# Designing a Minibinder Against a Grass Disease Resistance Protein

Let's begin with the surface our binder covers, a helical face on a disease resistance N-terminal domain-containing protein from the grasses, Poaceae. It offers hydrophobic and aromatic side chains, a run of acidic ones, and a few lysines. Every structure and binding outcome here comes from a prediction model, and none is measured in an assay.

Here is the target, possibly one domain of the protein: MEKFLVSAATGALNPVLEKLAAVLGDEDKCFKGMRGEVKSLTEELGAMHAFLKKMSEEESPDTQDRAWIKEVLEFSYDIEDSLDDFMIRVDDKSTKPDNFINKCKNLITKTMNHSRIAKAIQYLKAQVKEVG

And here is our 87-residue starting binder: SKEKKEKIIEYLEEAIEKYPRSDFTLELYEVVDNLKDDKEYVFEILKALAKKYPKYGKYFIHAIKQVFGEEAAEELEEELEEIAAEQ

In silico complex, binder last:
Amino acid sequence: MEKFLVSAATGALNPVLEKLAAVLGDEDKCFKGMRGEVKSLTEELGAMHAFLKKMSEEESPDTQDRAWIKEVLEFSYDIEDSLDDFMIRVDDKSTKPDNFINKCKNLITKTMNHSRIAKAIQYLKAQVKEVG
Amino acid sequence: SKEKKEKIIEYLEEAIEKYPRSDFTLELYEVVDNLKDDKEYVFEILKALAKKYPKYGKYFIHAIKQVFGEEAAEELEEELEEIAAEQ
């Protein structure tokens, strides 16, 4: 069971990141006030994904890490479902906040409750910046 | 065997219906890894499940990718698309 936990979570999060990038590239669905938020969520979840990939190259995760990794796995499925619902919607516009954004924020909030992991992820996030 | 195959399918059906997708996914990986010596047998099981649970196809594809690699995952994905087209 536990030997697949990291790879399962990594695999579940990867399509979420791909679909978030697709939303960013779709000007008809990614409205102006929304784009910055989706980009920020993509960066947050991308840092989580990078951390998971590092864990897959290391020893088995400890008990606190396993709890967080399972949360990533569970939330990633819910986020992907919400993204799928958003992407298949046929109406031209929606001004309402979308369920996938709230679910991404919930995962980020859950991650911050794992203080050691949250610090490691914030460090990885800080490595991603552009020279302006 | 045919009887063993039906028992594995029933076990995974119960896991789909009783547990969160996270728990199902971990159990699925364990089952696929335990049967990794016979890829075609695993494909038969997963295709039977996909007929009844078409939304679970993506989890099956990911488990195959993890245990058998990308080429096998692409093979399963094509077979699952054929099944969806027949339904």
């Amino acid at each position: 069971m536990e030997k697949f936990l990291v790879s399962a979570a990594t695999g579940a999060l990867n399509p979420v990141l791909e679909k978030l990038a697709a939303v960013l590239g779709d000007e008809d669905k990614c409205f102006k006030g929304m784009r910055g938020e989706v980009k920020s969520l993509t960066e947050e979840l991308g840092a989580m994904h990078a951390f998971l990939k590092k864990m897959s190259e290391e020893e088995s995760p400890d008990t606190q890490d396993r709890a967080w990794i399972k949360e990533v796995l569970e939330f990633s499925y819910d986020i992907e479902d919400s993204l799928d619902d958003f992407m298949i919607r046929v109406d031209d516009k929606s001004t309402k906040p979308d369920n996938f954004i709230n679910k991404c924020k919930n995962l980020i909030t859950k991650t911050m409750n794992h203080s050691r992991i949250a610090k490691a992820i914030q460090y990885l996030k800080a490595q991603v910046k552009e020279v302006g | 065997s045919k009887e063993k195959k039906e028992k594995i399918i029933e076990y995974l059906e119960e896991a789909i219906e009783k547990y969160p997708r996270s728990d199902f996914t971990l159990e699925l990986y364990e089952v696929v890894d335990n049967l990794k010596d016979d890829k075609e047998y695993v494909f038969e099981i997963l295709k039977a499940l996909a007929k009844k649970y078409p939304k679970y196809g993506k989890y099956f594809i990911h488990a195959i990718k993890q245990v058998f690699g990308e080429e096998a995952a692409e093979e399963l994905e094509e077979e699952l698309e054929e099944i969806a087209a027949e339904q």

The binder's second helix runs from the target's M1, K3, F4, L5 and A8 across to K70, L73, E74, Y77, D78 and D81. Its fourth helix reaches the target's Y77, E80 and D81. Every change is in the binder, and each candidate is built on, and compared with, the best design so far.

1. We start with D37->G, Y41->K, H62->N and E86->A. What this variant does to predicted binding is improve it. Position 62, in the fourth helix, only grazes the target's G11 before and after, and the others make no lasting contact. The binder's K58 even loses its salt bridge to the target's D81, so the contacts don't explain the gain. All four changes carry forward.

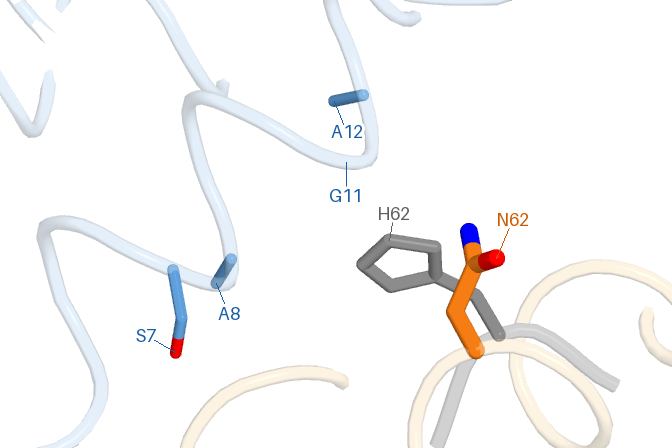
H62->N near the target's S7, A8, G11 and A12, with the old side chain gray, the new one orange and target residues blue. Throughout, dashed lines are the polar contacts of just the one model drawn; only those that persist from model to model count as bonds in the text.

2. Carrying Y29->H, E30->T, K58->R and Q66->W, the binder is predicted to bind far worse. The model finds no convincing placement for it. Before, Y29 rests on the target's F4 and A8, E30 hydrogen-bonds to M1's backbone, K58 pairs with E80, and Q66 touches F4 and hydrogen-bonds to S7. With so much disturbed, we can't blame any one change.

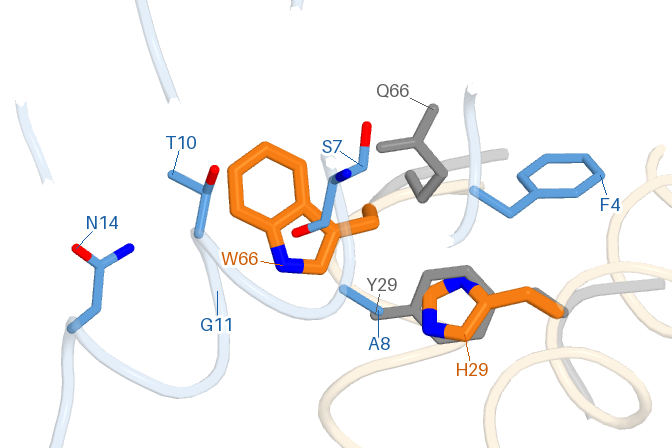
Q66->W and Y29->H beside the target's F4, S7, A8 and G11.

3. The bottom line on D23->S, E27->V, Y29->F and K58->Y is much poorer predicted binding. No reliable complex emerges. Y29->F keeps the ring, and E27 only brushes the target's M1. But D23 and K58 give up the charges that pair with the target's K70 and E80, which may be the greater cost.

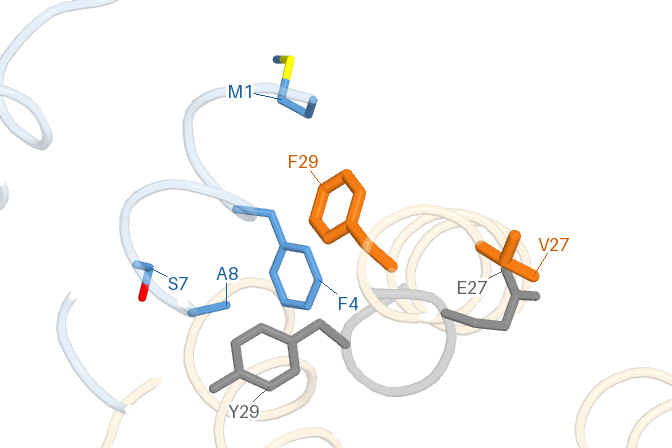
Y29->F and E27->V with the target's M1, F4, S7 and A8.

4. What Y29->V does on its own, basically, is cut predicted binding sharply. The binder no longer docks with confidence. From the second helix, tyrosine lays a broad ring against the target's F4 and A8. Valine is hydrophobic but probably too short to cover that patch, and it suits a helix less well.

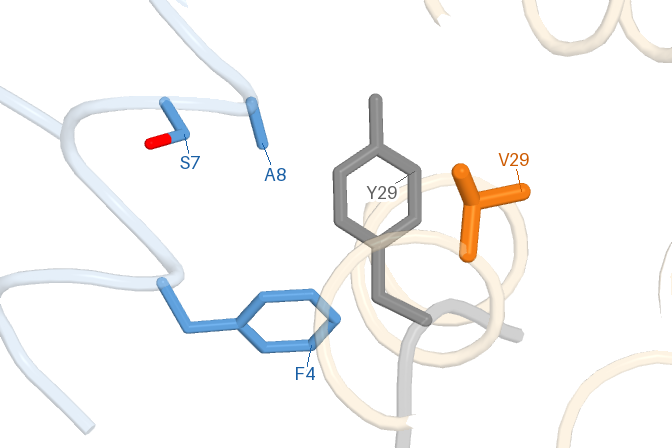
Y29->V opposite the target's F4, S7 and A8.

5. Think of R21->I, S22->Y, Y29->K and Y59->V as a major downgrade to predicted binding. The placement becomes uncertain. We lose the arginine that bridges to the target's D78 and D81, the small serine that hydrogen-bonds to E74, and the rings lying on F4 and Y77. Any of these losses could contribute.

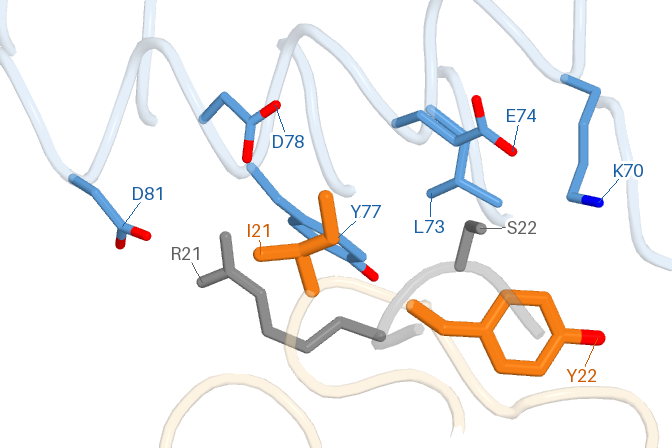
S22->Y and R21->I, laid onto the earlier design's pose, near the target's L73, E74, Y77, D78 and D81.

6. Next is A50->F, and its predicted effect is to reduce binding. This third-helix position has no steady contact with the target as either residue, so the interface offers no explanation. Perhaps the larger ring disturbs the binder's own packing.

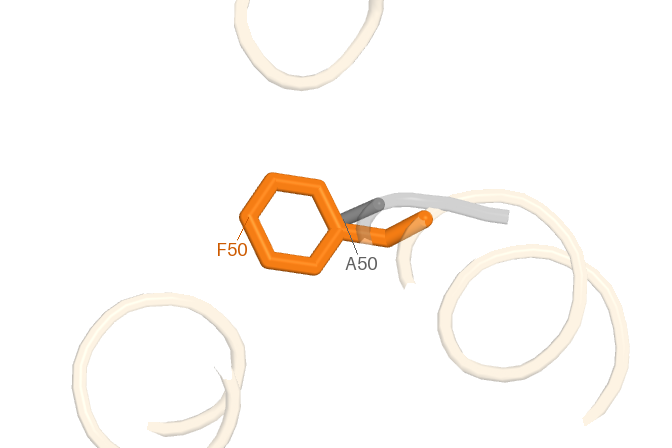
A50->F, with no target residue close enough to draw.

7. With Y29->F, D33->K, N34->Y and Y59->L, the binder is expected to bind far more weakly. It has no dependable pose. D33 normally pairs with the target's K3, so lysine there would set positive against positive. Y59 also gives up its ring against the target's Y77, while N34 has no regular partner to lose. We can't separate these effects from that of Y29->F.

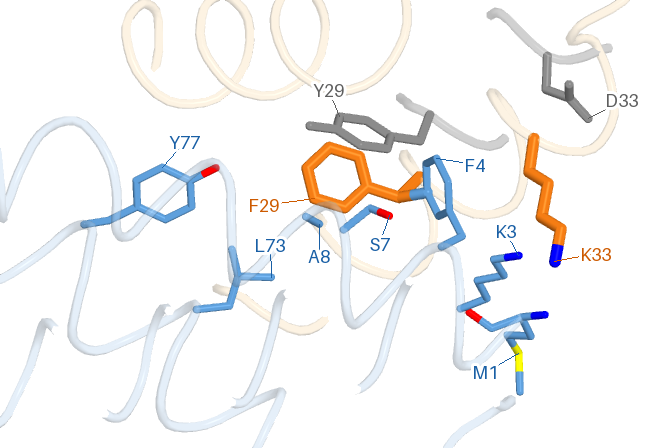
Y29->F and D33->K with the target's K3, F4, A8 and Y77.

8. For R21->K, S22->K, E30->D and D33->A, the bottom line is a steep fall in predicted binding. The model can't settle on a complex. Positions 21 and 30 keep their charges but lose reach. Lysine at 22 could crowd the serine's spot against the target's K70, L73 and E74, and alanine at 33 can't pair with the target's K3.

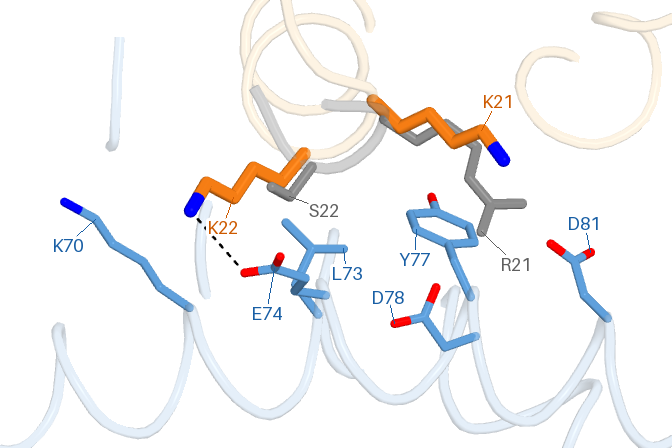
S22->K and R21->K beside the target's K70, L73, E74, D78 and D81.

9. What T25->I does is give predicted binding a large boost. Threonine, in the second helix, touches and hydrogen-bonds to the target's Y77. Isoleucine gives up that bond and lies against both L73 and Y77, so the likely gain is better cover of a hydrophobic patch. Its neighbors adjust too: R21 leaves the target's Y77 and D81 for E74, and S22 leaves L73 and adds a backbone hydrogen bond to E74. We carry I25 forward.

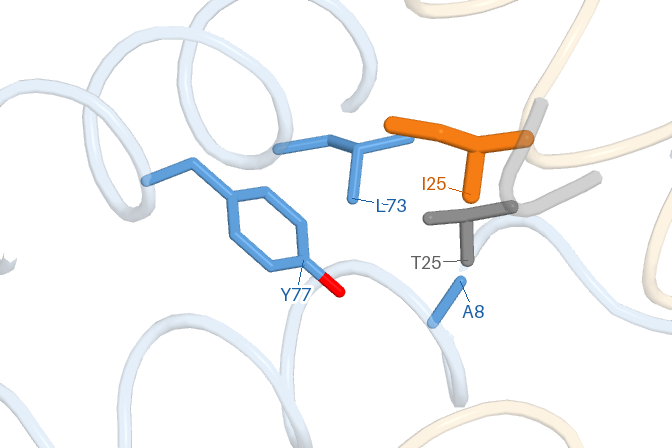
T25->I facing the target's A8, L73 and Y77.

10. You can think of V67->I as a large predicted downgrade. One extra methylene leaves the binder without a trustworthy placement, although V67 has no persistent target contact. The contacts don't tell us why; tight packing around the binder's fourth helix is one possibility.

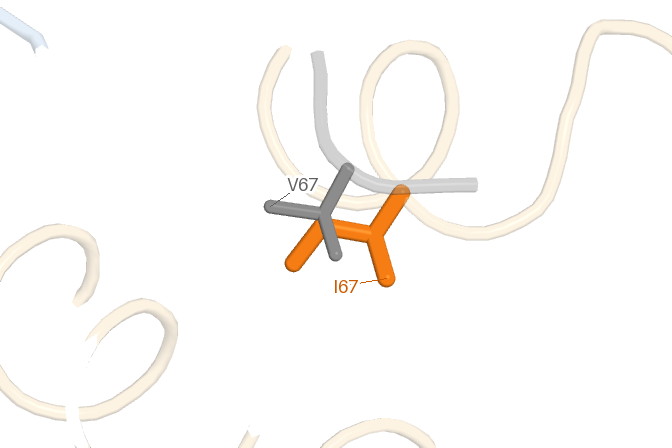
V67->I, laid onto the earlier design's pose, with no target residue near enough to draw.

11. Now take D23->V, I25->V, K58->E and Q66->M, which together reduce predicted binding severely. No clear docking survives. In the best design so far, K58 pairs with the target's E80, D81 and D84, and those acids should repel a glutamate. We also remove the partner of the target's K70, shorten the side chain on L73 and Y77, and alter a contact with F4.

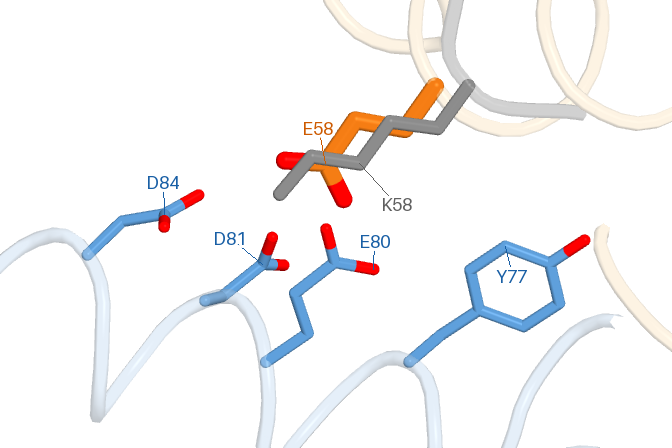
K58->E, laid onto the earlier design's pose, beside the target's Y77, E80, D81 and D84.

12. Carrying E3->L, I25->T, N62->H and A86->E, the binder is predicted to bind much less well. Threonine regains its hydrogen bond to the target's Y77 but loses L73, and R21 swings back toward Y77 and D81. Position 62 trades the hydrogen bond it has by now formed with Y77 for contact with G11. Positions 3 and 86 stay off the interface. This fits the value of I25, though it doesn't isolate it.

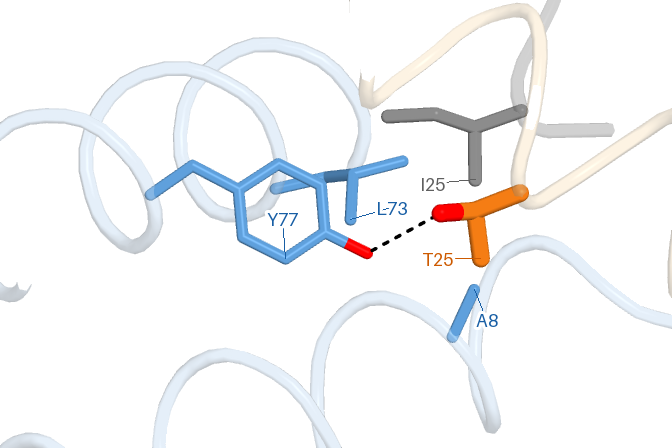
I25->T next to the target's A8, L73 and Y77.

13. The bottom line on Y19->L is that predicted binding is essentially unaffected. Neither side chain at this loop position holds on to the target. The binder's K58 drops its salt bridge to the target's E80, at little apparent cost. We keep Y19.

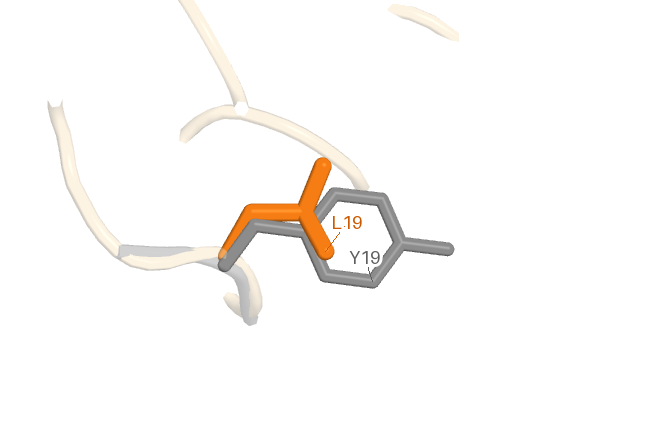
Y19->L, with no target residue within drawing range.

14. What R21->E, S22->A, L26->P and K58->R do, basically, is weaken predicted binding drastically. The pose becomes unreliable. Glutamate at 21 would face the target's acidic E74 and D78, and alanine at 22 lacks the hydroxyl that bonds to E74. Proline replaces a leucine resting on the target's F4 and L5, and may kink the second helix.

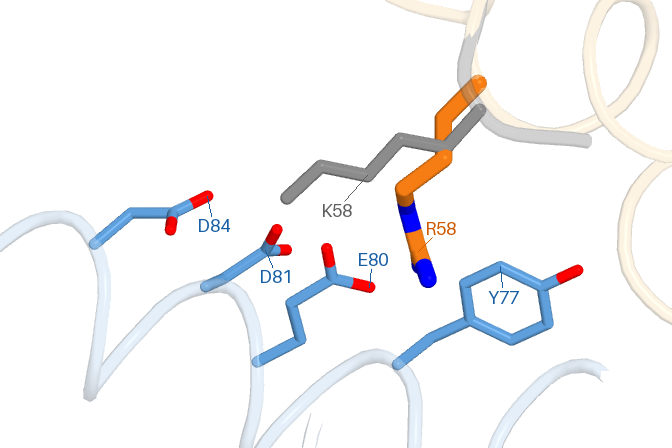
K58->R, laid onto the earlier design's pose, near the target's Y77, E80, D81 and D84.

15. Consider I25->F, L26->Y, D33->Y and K58->H a serious downgrade in predicted binding. The model offers no credible arrangement. Rings at 25 and 26 may be too bulky for the space against the target's L73, Y77, F4 and L5. The other changes weaken the charge match to the target's K3 and its acidic patch.

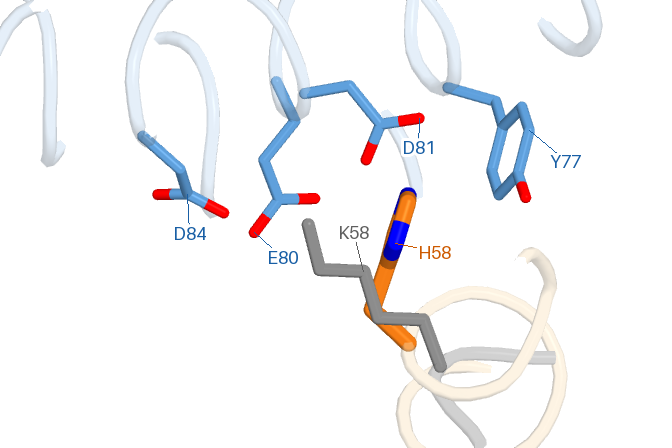
K58->H with the target's Y77, E80, D81 and D84.

16. What the D23->E, E30->R, K58->R and Y59->I variant does to predicted binding is reduce it greatly. The binder shifts on the target. I59 still touches the target's Y77, but position 23 loses K70, position 30 loses F4, and position 58 loses the acidic patch. The binder's L26 also comes off F4. Keeping the charges at 23 and 58 doesn't preserve their pairings in this combination.

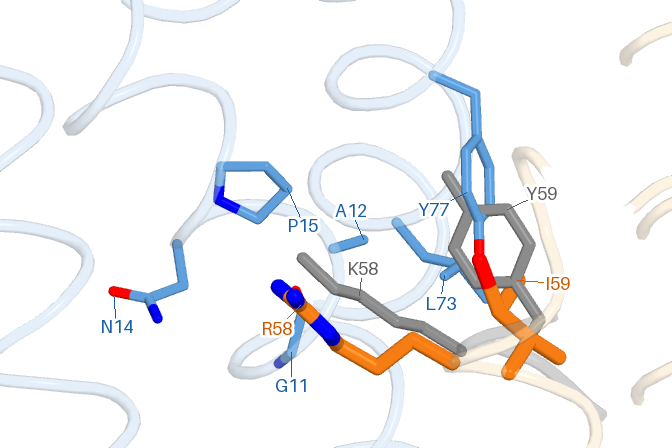
K58->R and Y59->I, with the old binder laid onto the new pose, near the target's G11, A12, L73 and Y77.

So the best design overall is candidate 9, with T25->I, D37->G, Y41->K, H62->N and E86->A. Its modelled interface is confident, and it is predicted to bind far better than the start.

Here is its sequence: SKEKKEKIIEYLEEAIEKYPRSDFILELYEVVDNLKGDKEKVFEILKALAKKYPKYGKYFINAIKQVFGEEAAEELEEELEEIAAAQ

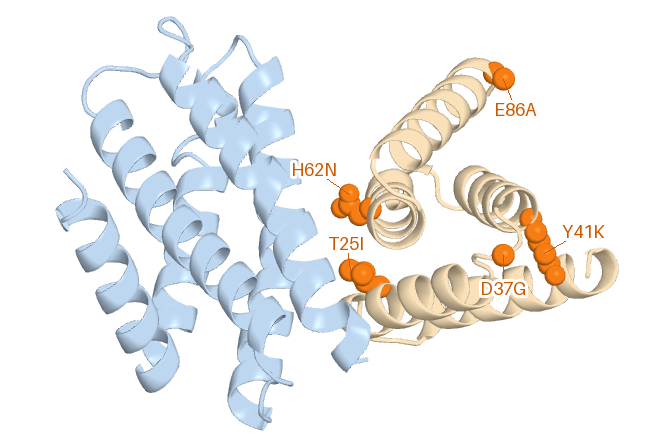
The final complex, with the target pale blue, the binder pale orange and the side chains that differ from the start as orange spheres.

What does this target want? The predictions favor hydrophobic cover of two patches. The clearest evidence is for isoleucine at binder position 25, on the target's L73 and Y77, and tyrosine at 29, on its F4 and A8. The binder's L26, E30 and Q66 also meet the target's F4, while Y59 and a hydrogen bond from N62 engage its Y77.

Around those patches, the predictions favor complementary polar groups: binder R21 for the target's D78, a small S22 for E74, D23 for K70, D33 for K3, and K58 for E80, D81 and D84. These positions change only in groups, so their individual worth is less certain.

The predictions argue against valine at 29 and, more tentatively, against reversed charges, proline in the second helix and bulky rings at 22, 25 and 26. They also favor leaving the binder's A50 and V67 small, even though neither has a steady contact with the target.